The starting design is a 94-residue helical minibinder directed at a tyrosine-specific protein phosphatase domain-containing protein.

Target sequence: MTSSWPHDDILHAWWVQPGRLLAGEYPASLDAEKGARKRTALLEAGVDSIVDLTEAGERSWVGDVLEPYHEAFRAAADALGVGSPAYARHAIPDMSVIDDDGYGRIIEYIRGELDSGRVVYVHCWGGKGRTGTVVGAWLITHEALGYPAVLDRIDKLRAGTRKANEPAPENAQQRAVLRRLVVRRES

Starting binder sequence: QVFDPNDLDRDTQEAIEFVHRRALRDERGRMSPRAQDAARRAIALVEIGDPAHDGELRVHLKIFFGSLGPELAARLVEALREEVARRRRARAAQ

The binder sits mostly against the target's loops. Its N-terminal loop runs past target residues L30, D31, V62 and W125, while helix 3 meets target D94 and M95. Side chains from that loop and from helices 1, 3 and 4 gather around target W61. All structures and binding effects here are model predictions, and experiments might show otherwise. Each step makes one edit to the parent sequence, the best binder design so far.

## Step 1: A15G

Following A15G in helix 1, the binder is predicted to bind more weakly. A15 has no stable contact with the target, yet the variant cannot be placed reliably. Glycine's flexibility may destabilize the helix that presents binder I16 to target W61.

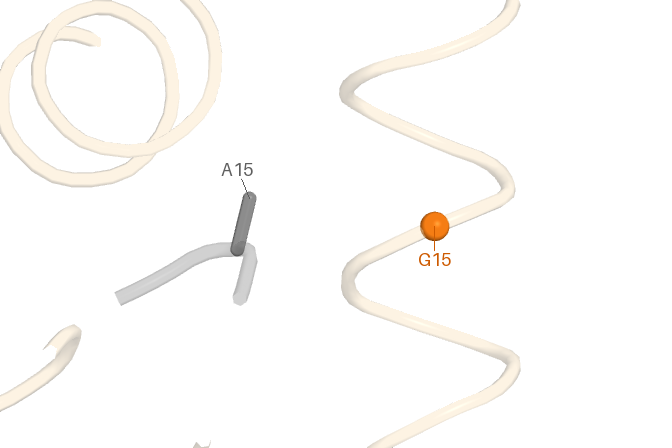
A15G, with no target residue near enough to draw; close-ups show the old side chain in gray, the new in orange and target residues in blue. The close-ups each come from a single predicted structure, whose polar contacts are dashed; some don't hold up in repeat predictions, and the text doesn't count them.

## Step 2: L61G

Applied to the parent sequence, L61G in helix 3 is computed to disfavor binding. The binder's leucine rests against target W61, and without it the model finds no dependable arrangement. Both the lost hydrophobic surface and a looser helix could contribute.

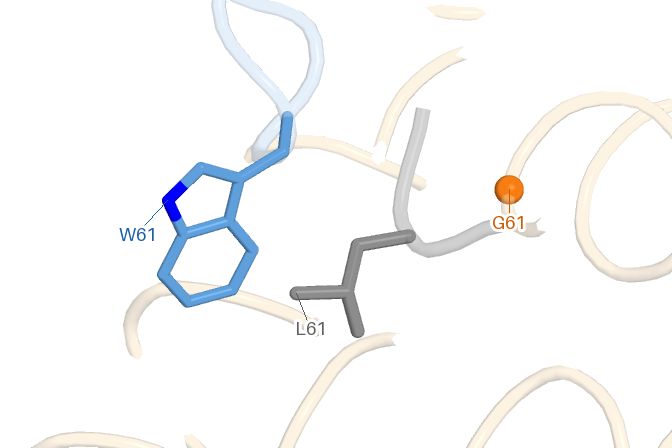
L61G overlaid on the parent's pose, with target W61.

## Step 3: D4V

According to the prediction, the D4V variant binds worse than the parent sequence. D4, in the binder's N-terminal loop, forms a salt bridge with target K34. Valine cannot pair with that charge, which may explain why the variant's placement is uncertain.

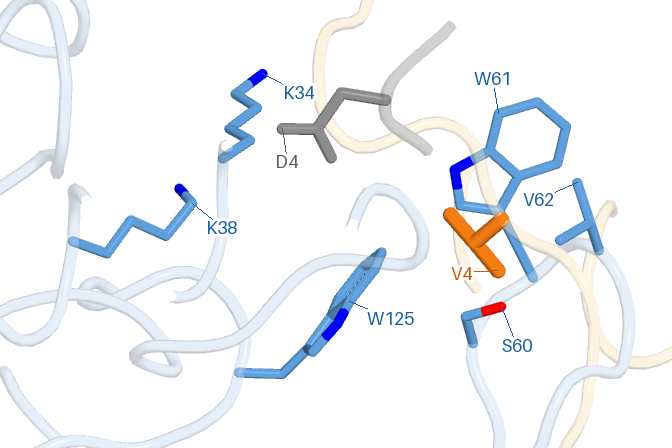
D4V overlaid on the parent's pose, with target residues including K34, K38 and W61.

## Step 4: R58F

Where R58F is made in helix 3, predicted affinity slips. The arginine only grazes target W61, W125 and E170, and the variant has no well-defined position. A flexible, positive side chain probably suits this mixed aromatic and acidic patch better than a rigid, neutral ring.

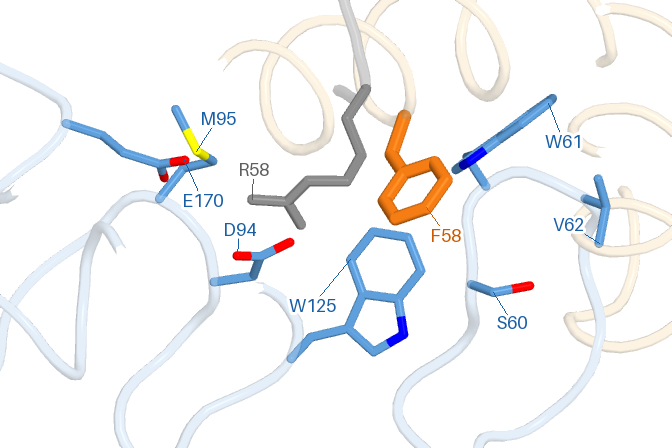
R58F overlaid on the parent's pose, with target residues including W61, D94, W125 and E170.

## Step 5: L61F

L61F seems, in the model, to hurt binding. Leucine's contact with target W61 gives way to an uncertain complex. Phenylalanine is also hydrophobic, so this helix 3 position appears to select for size and shape as well.

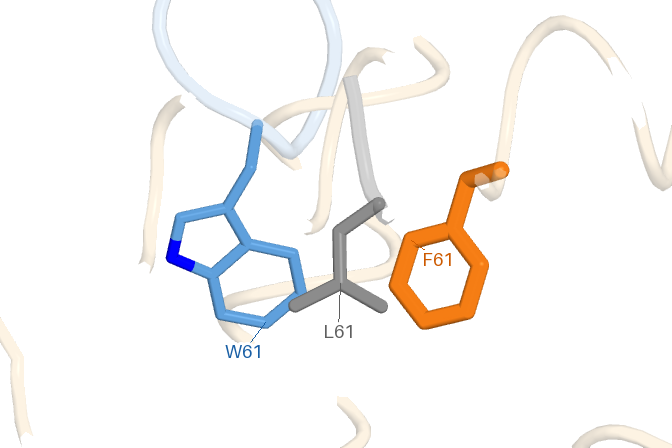
L61F overlaid on the parent's pose, with target W61.

## Step 6: A79E

The A79E variant is a stronger predicted binder and becomes the parent sequence. Neither residue at this helix 4 position keeps contact with the target, although elsewhere binder D4 gains a salt bridge with target K38. Any benefit seems indirect, and the contacts do not show how it arises.

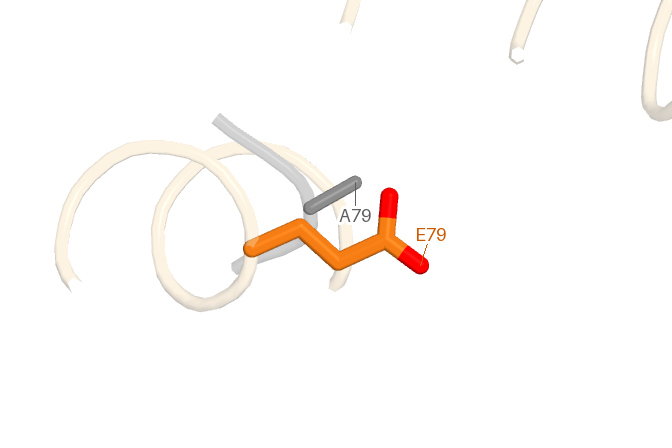
A79E, with no target residue near enough to draw.

## Step 7: D54N

Following D54N in helix 3, the binder is predicted to bind far more strongly, and the edit is kept. Aspartate holds a negative charge close to target E166, whereas asparagine lies against that glutamate and hydrogen-bonds to it. The likely explanation is that a neutral amide of nearly the same size turns repulsion into attraction. Binder R58 and V59 also gain packing against target M95, while binder F65 loses contact with target V62.

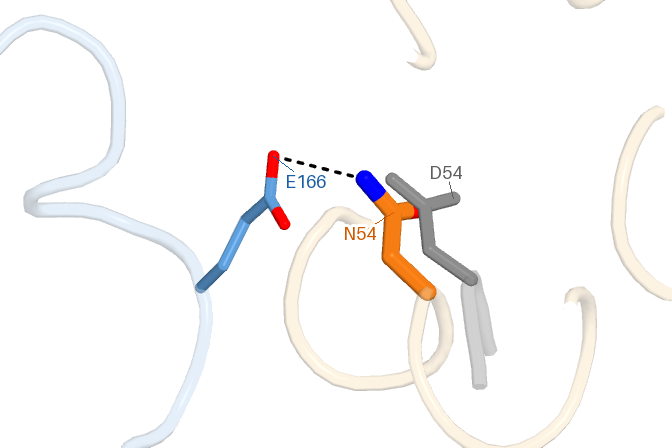
D54N beside target E166.

## Step 8: A73R

Applied to the parent sequence, A73R in helix 4 favors modelled binding and is carried forward. Alanine makes no lasting contact, but the longer arginine brushes target V62, G63 and D64, and binder F65 regains target V62. Attraction to the acidic D64 may help, though no salt bridge appears.

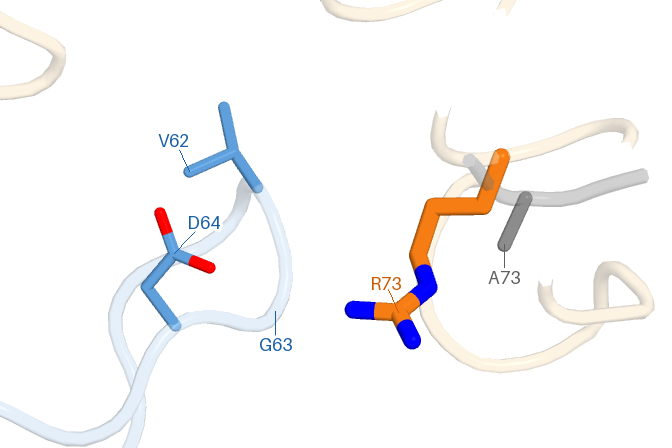
A73R with target V62, G63 and D64.

## Step 9: P5V

According to the prediction, the P5V variant binds far worse than the parent sequence. This loop proline nestles among target L30, W61, V62 and W125. Valine loses L30 but retains the others, including a backbone hydrogen bond to W61. Although new contacts form elsewhere, binder F3 leaves target V62, and binder N6 loses its hydrogen bond to the backbone of target W125. Proline's ring plausibly holds the loop in a shape that positions its neighbors.

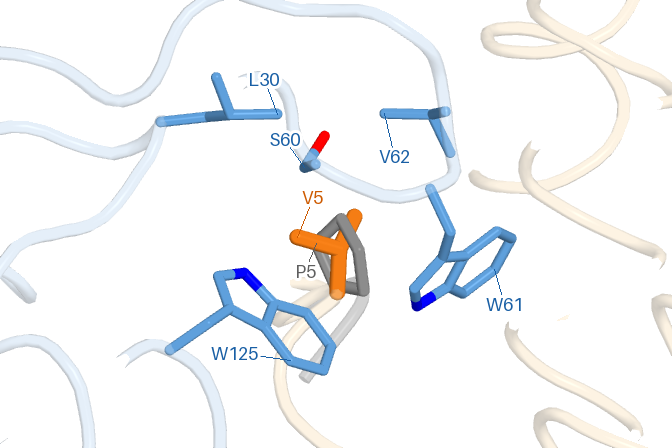
P5V with target L30, S60, W61, V62 and W125.

## Step 10: N54Y

Where N54Y is made, computed affinity falls. Tyrosine still lies against target E166 but lacks asparagine's hydrogen bond. Binder P51 gains contact with E166, while binder L8 loses target W61. Since tyrosine is also neutral, removing the charge is probably only part of asparagine's advantage.

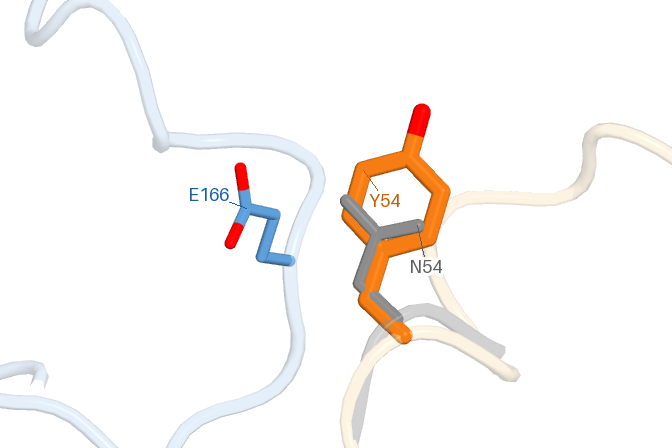
N54Y beside target E166.

## Step 11: L61D

L61D seems to hurt predicted binding severely. The leucine that covers target W61 is gone, and no reliable complex emerges. Burying a carboxylate against the tryptophan would likely mean shedding water with little in return.

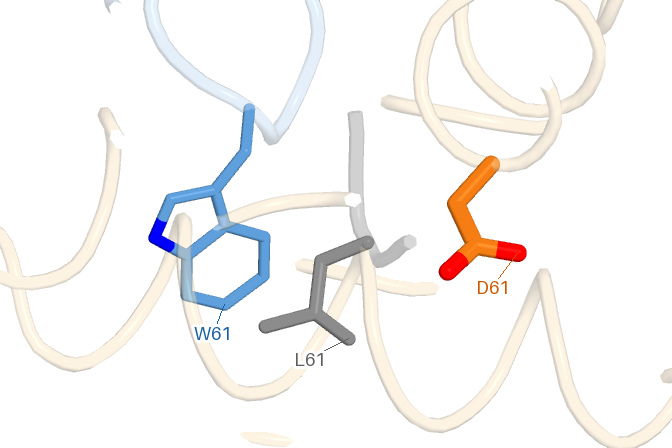
L61D overlaid on the parent's pose, with target W61.

## Step 12: A52I

The A52I variant is a weaker predicted binder than the parent sequence. At this helix 3 position, both residues only skim target N165 and P167, so the contacts leave the decline unexplained.

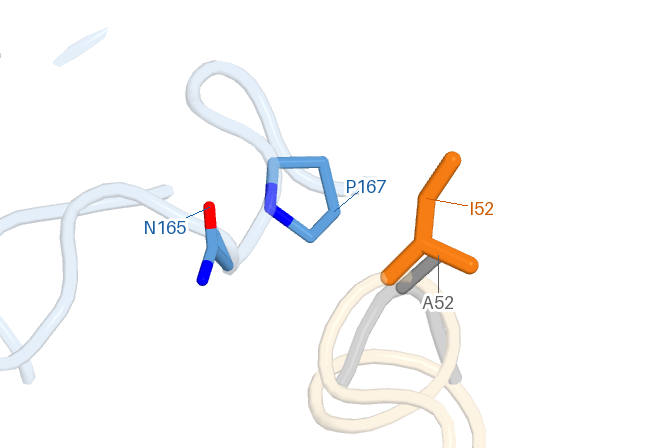
A52I with target N165 and P167.

## Step 13: L61V

Following L61V, the binder is expected to bind far more weakly. Valine still touches target W61, and binder D4 and T12 gain contacts. However, binder P5 loses target V62, binder R58 loses target M95, and the hydrogen bond from binder N6 to target W125 disappears. Shorter than leucine and less suited to a helix, valine may seat the tryptophan differently and disturb the wider interface.

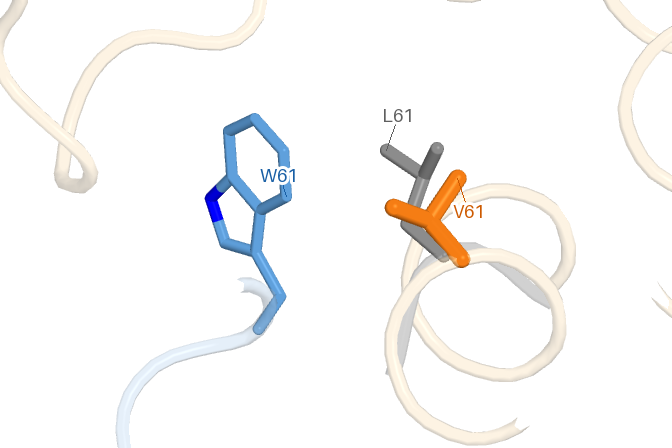
L61V beside target W61.

## Step 14: V2M

Applied to the parent sequence, V2M is roughly neutral for predicted binding and is not adopted. Either side chain rests on target D31, suggesting some tolerance at this end of the binder's loop.

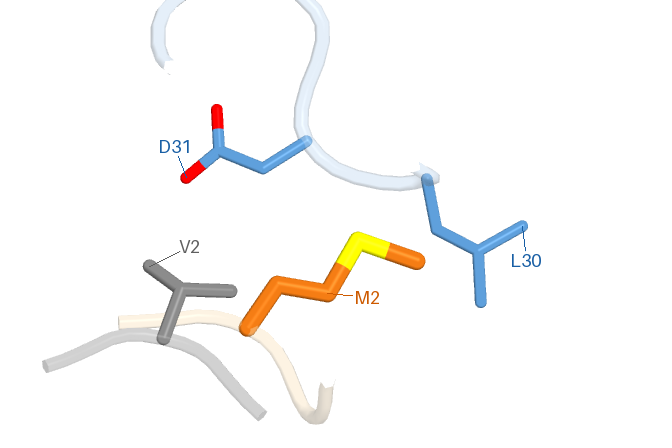
V2M with target L30 and D31.

## Step 15: N6W

According to the prediction, the N6W variant binds worse than the parent sequence. This loop asparagine hydrogen-bonds to target E25 and, through its backbone, to target K163. Tryptophan loses those bonds but keeps the packing and hydrogen bond with target W125. It also spreads over target E25, Y26, A28, S29 and L66, while binder D4 gains a hydrogen bond to S29. The broader contact apparently fails to repay the lost polar interactions.

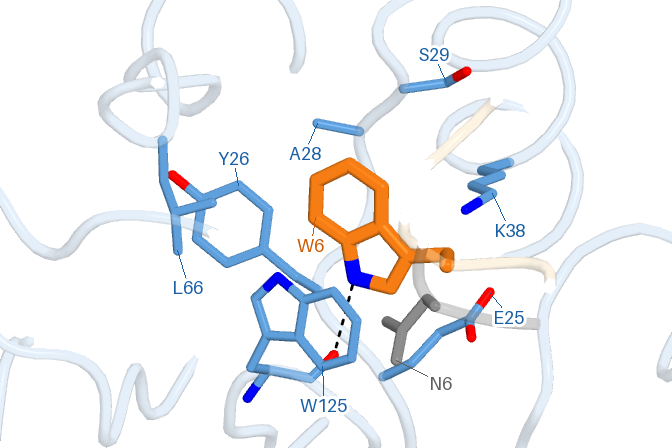
N6W with target residues including E25, Y26, S29 and W125.

## Step 16: A52T

Where A52T is made, modelled affidity slips. Threonine, like alanine, makes only glancing contact with target N165 and P167. Both threonine and isoleucine branch at the beta carbon, so a cost to helix 3 is a possible shared cause.

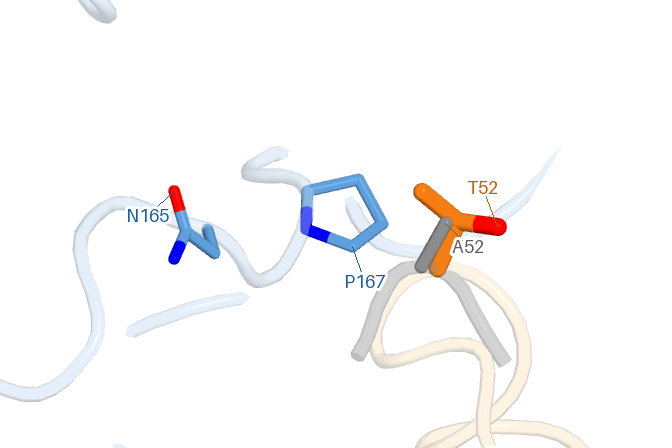
A52T with target N165 and P167.

## Step 17: P51Y

P51Y seems about neutral for computed binding, and the parent sequence stays unchanged. Proline and tyrosine both meet target N165 from helix 3, and the larger ring finds no additional partner.

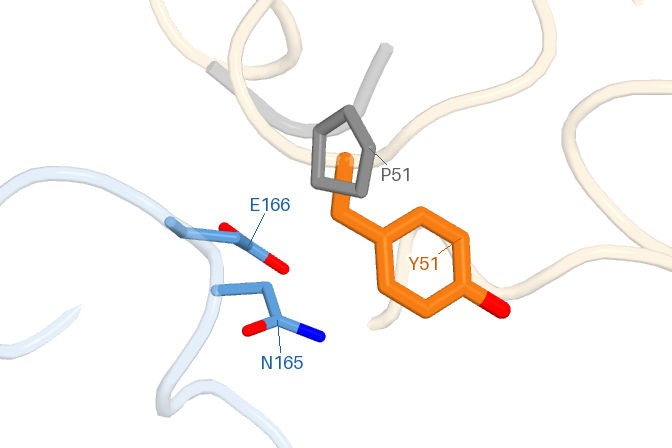
P51Y with target N165 and E166.

## Step 18: F3Y

The F3Y variant is a far weaker predicted binder than the parent sequence. In the binder's loop, phenylalanine fits against target W61 and V62, whereas tyrosine scarcely reaches them. The added hydroxyl may lack room or a polar partner, displacing the ring.

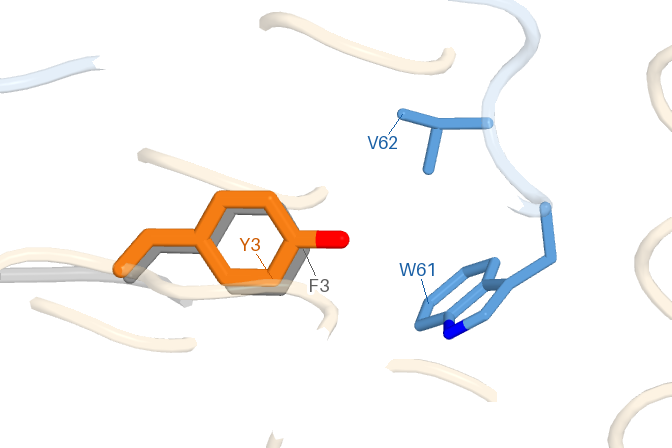
F3Y with target W61 and V62.

## What the target asks of a binder

The best design combines A79E, D54N and A73R. It is predicted to bind far better than the starting design, with a confidently modelled interface.

Final binder sequence: QVFDPNDLDRDTQEAIEFVHRRALRDERGRMSPRAQDAARRAIALVEIGDPAHNGELRVHLKIFFGSLGPELRARLVEELREEVARRRRARAAQ

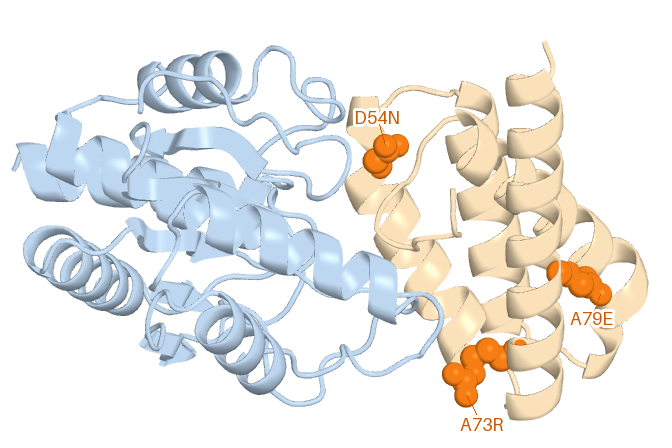
The final complex, with the target in pale blue, the binder in pale orange and side chains that differ from the start as orange spheres.

The predictions favor a closely fitted hydrophobic enclosure for target W61, with phenylalanine at binder position 3, proline at 5 and leucine at 61, accompanied by binder L8, I16, F65 and L80. Even conservative edits here, such as F3Y and L61V, carry large predicted costs.

Around that center, they favor matched polar groups. Binder D4 pairs with target K34 and K38, binder N6 hydrogen-bonds to target E25 and W125, and binder R58 ends up in salt bridges with target D94 and E170. Binder position 54 does best with a small, neutral hydrogen-bond donor facing target E166. Binder R73 and E79 also help in the model, for less certain reasons, while positions 2 and 51 tolerate the replacements tried.

The predictions argue against a negative charge beside target E166, against trading polar partnerships for hydrophobic bulk, and against replacing the binder's helical alanines with glycine at 15 or beta-branched residues at 52.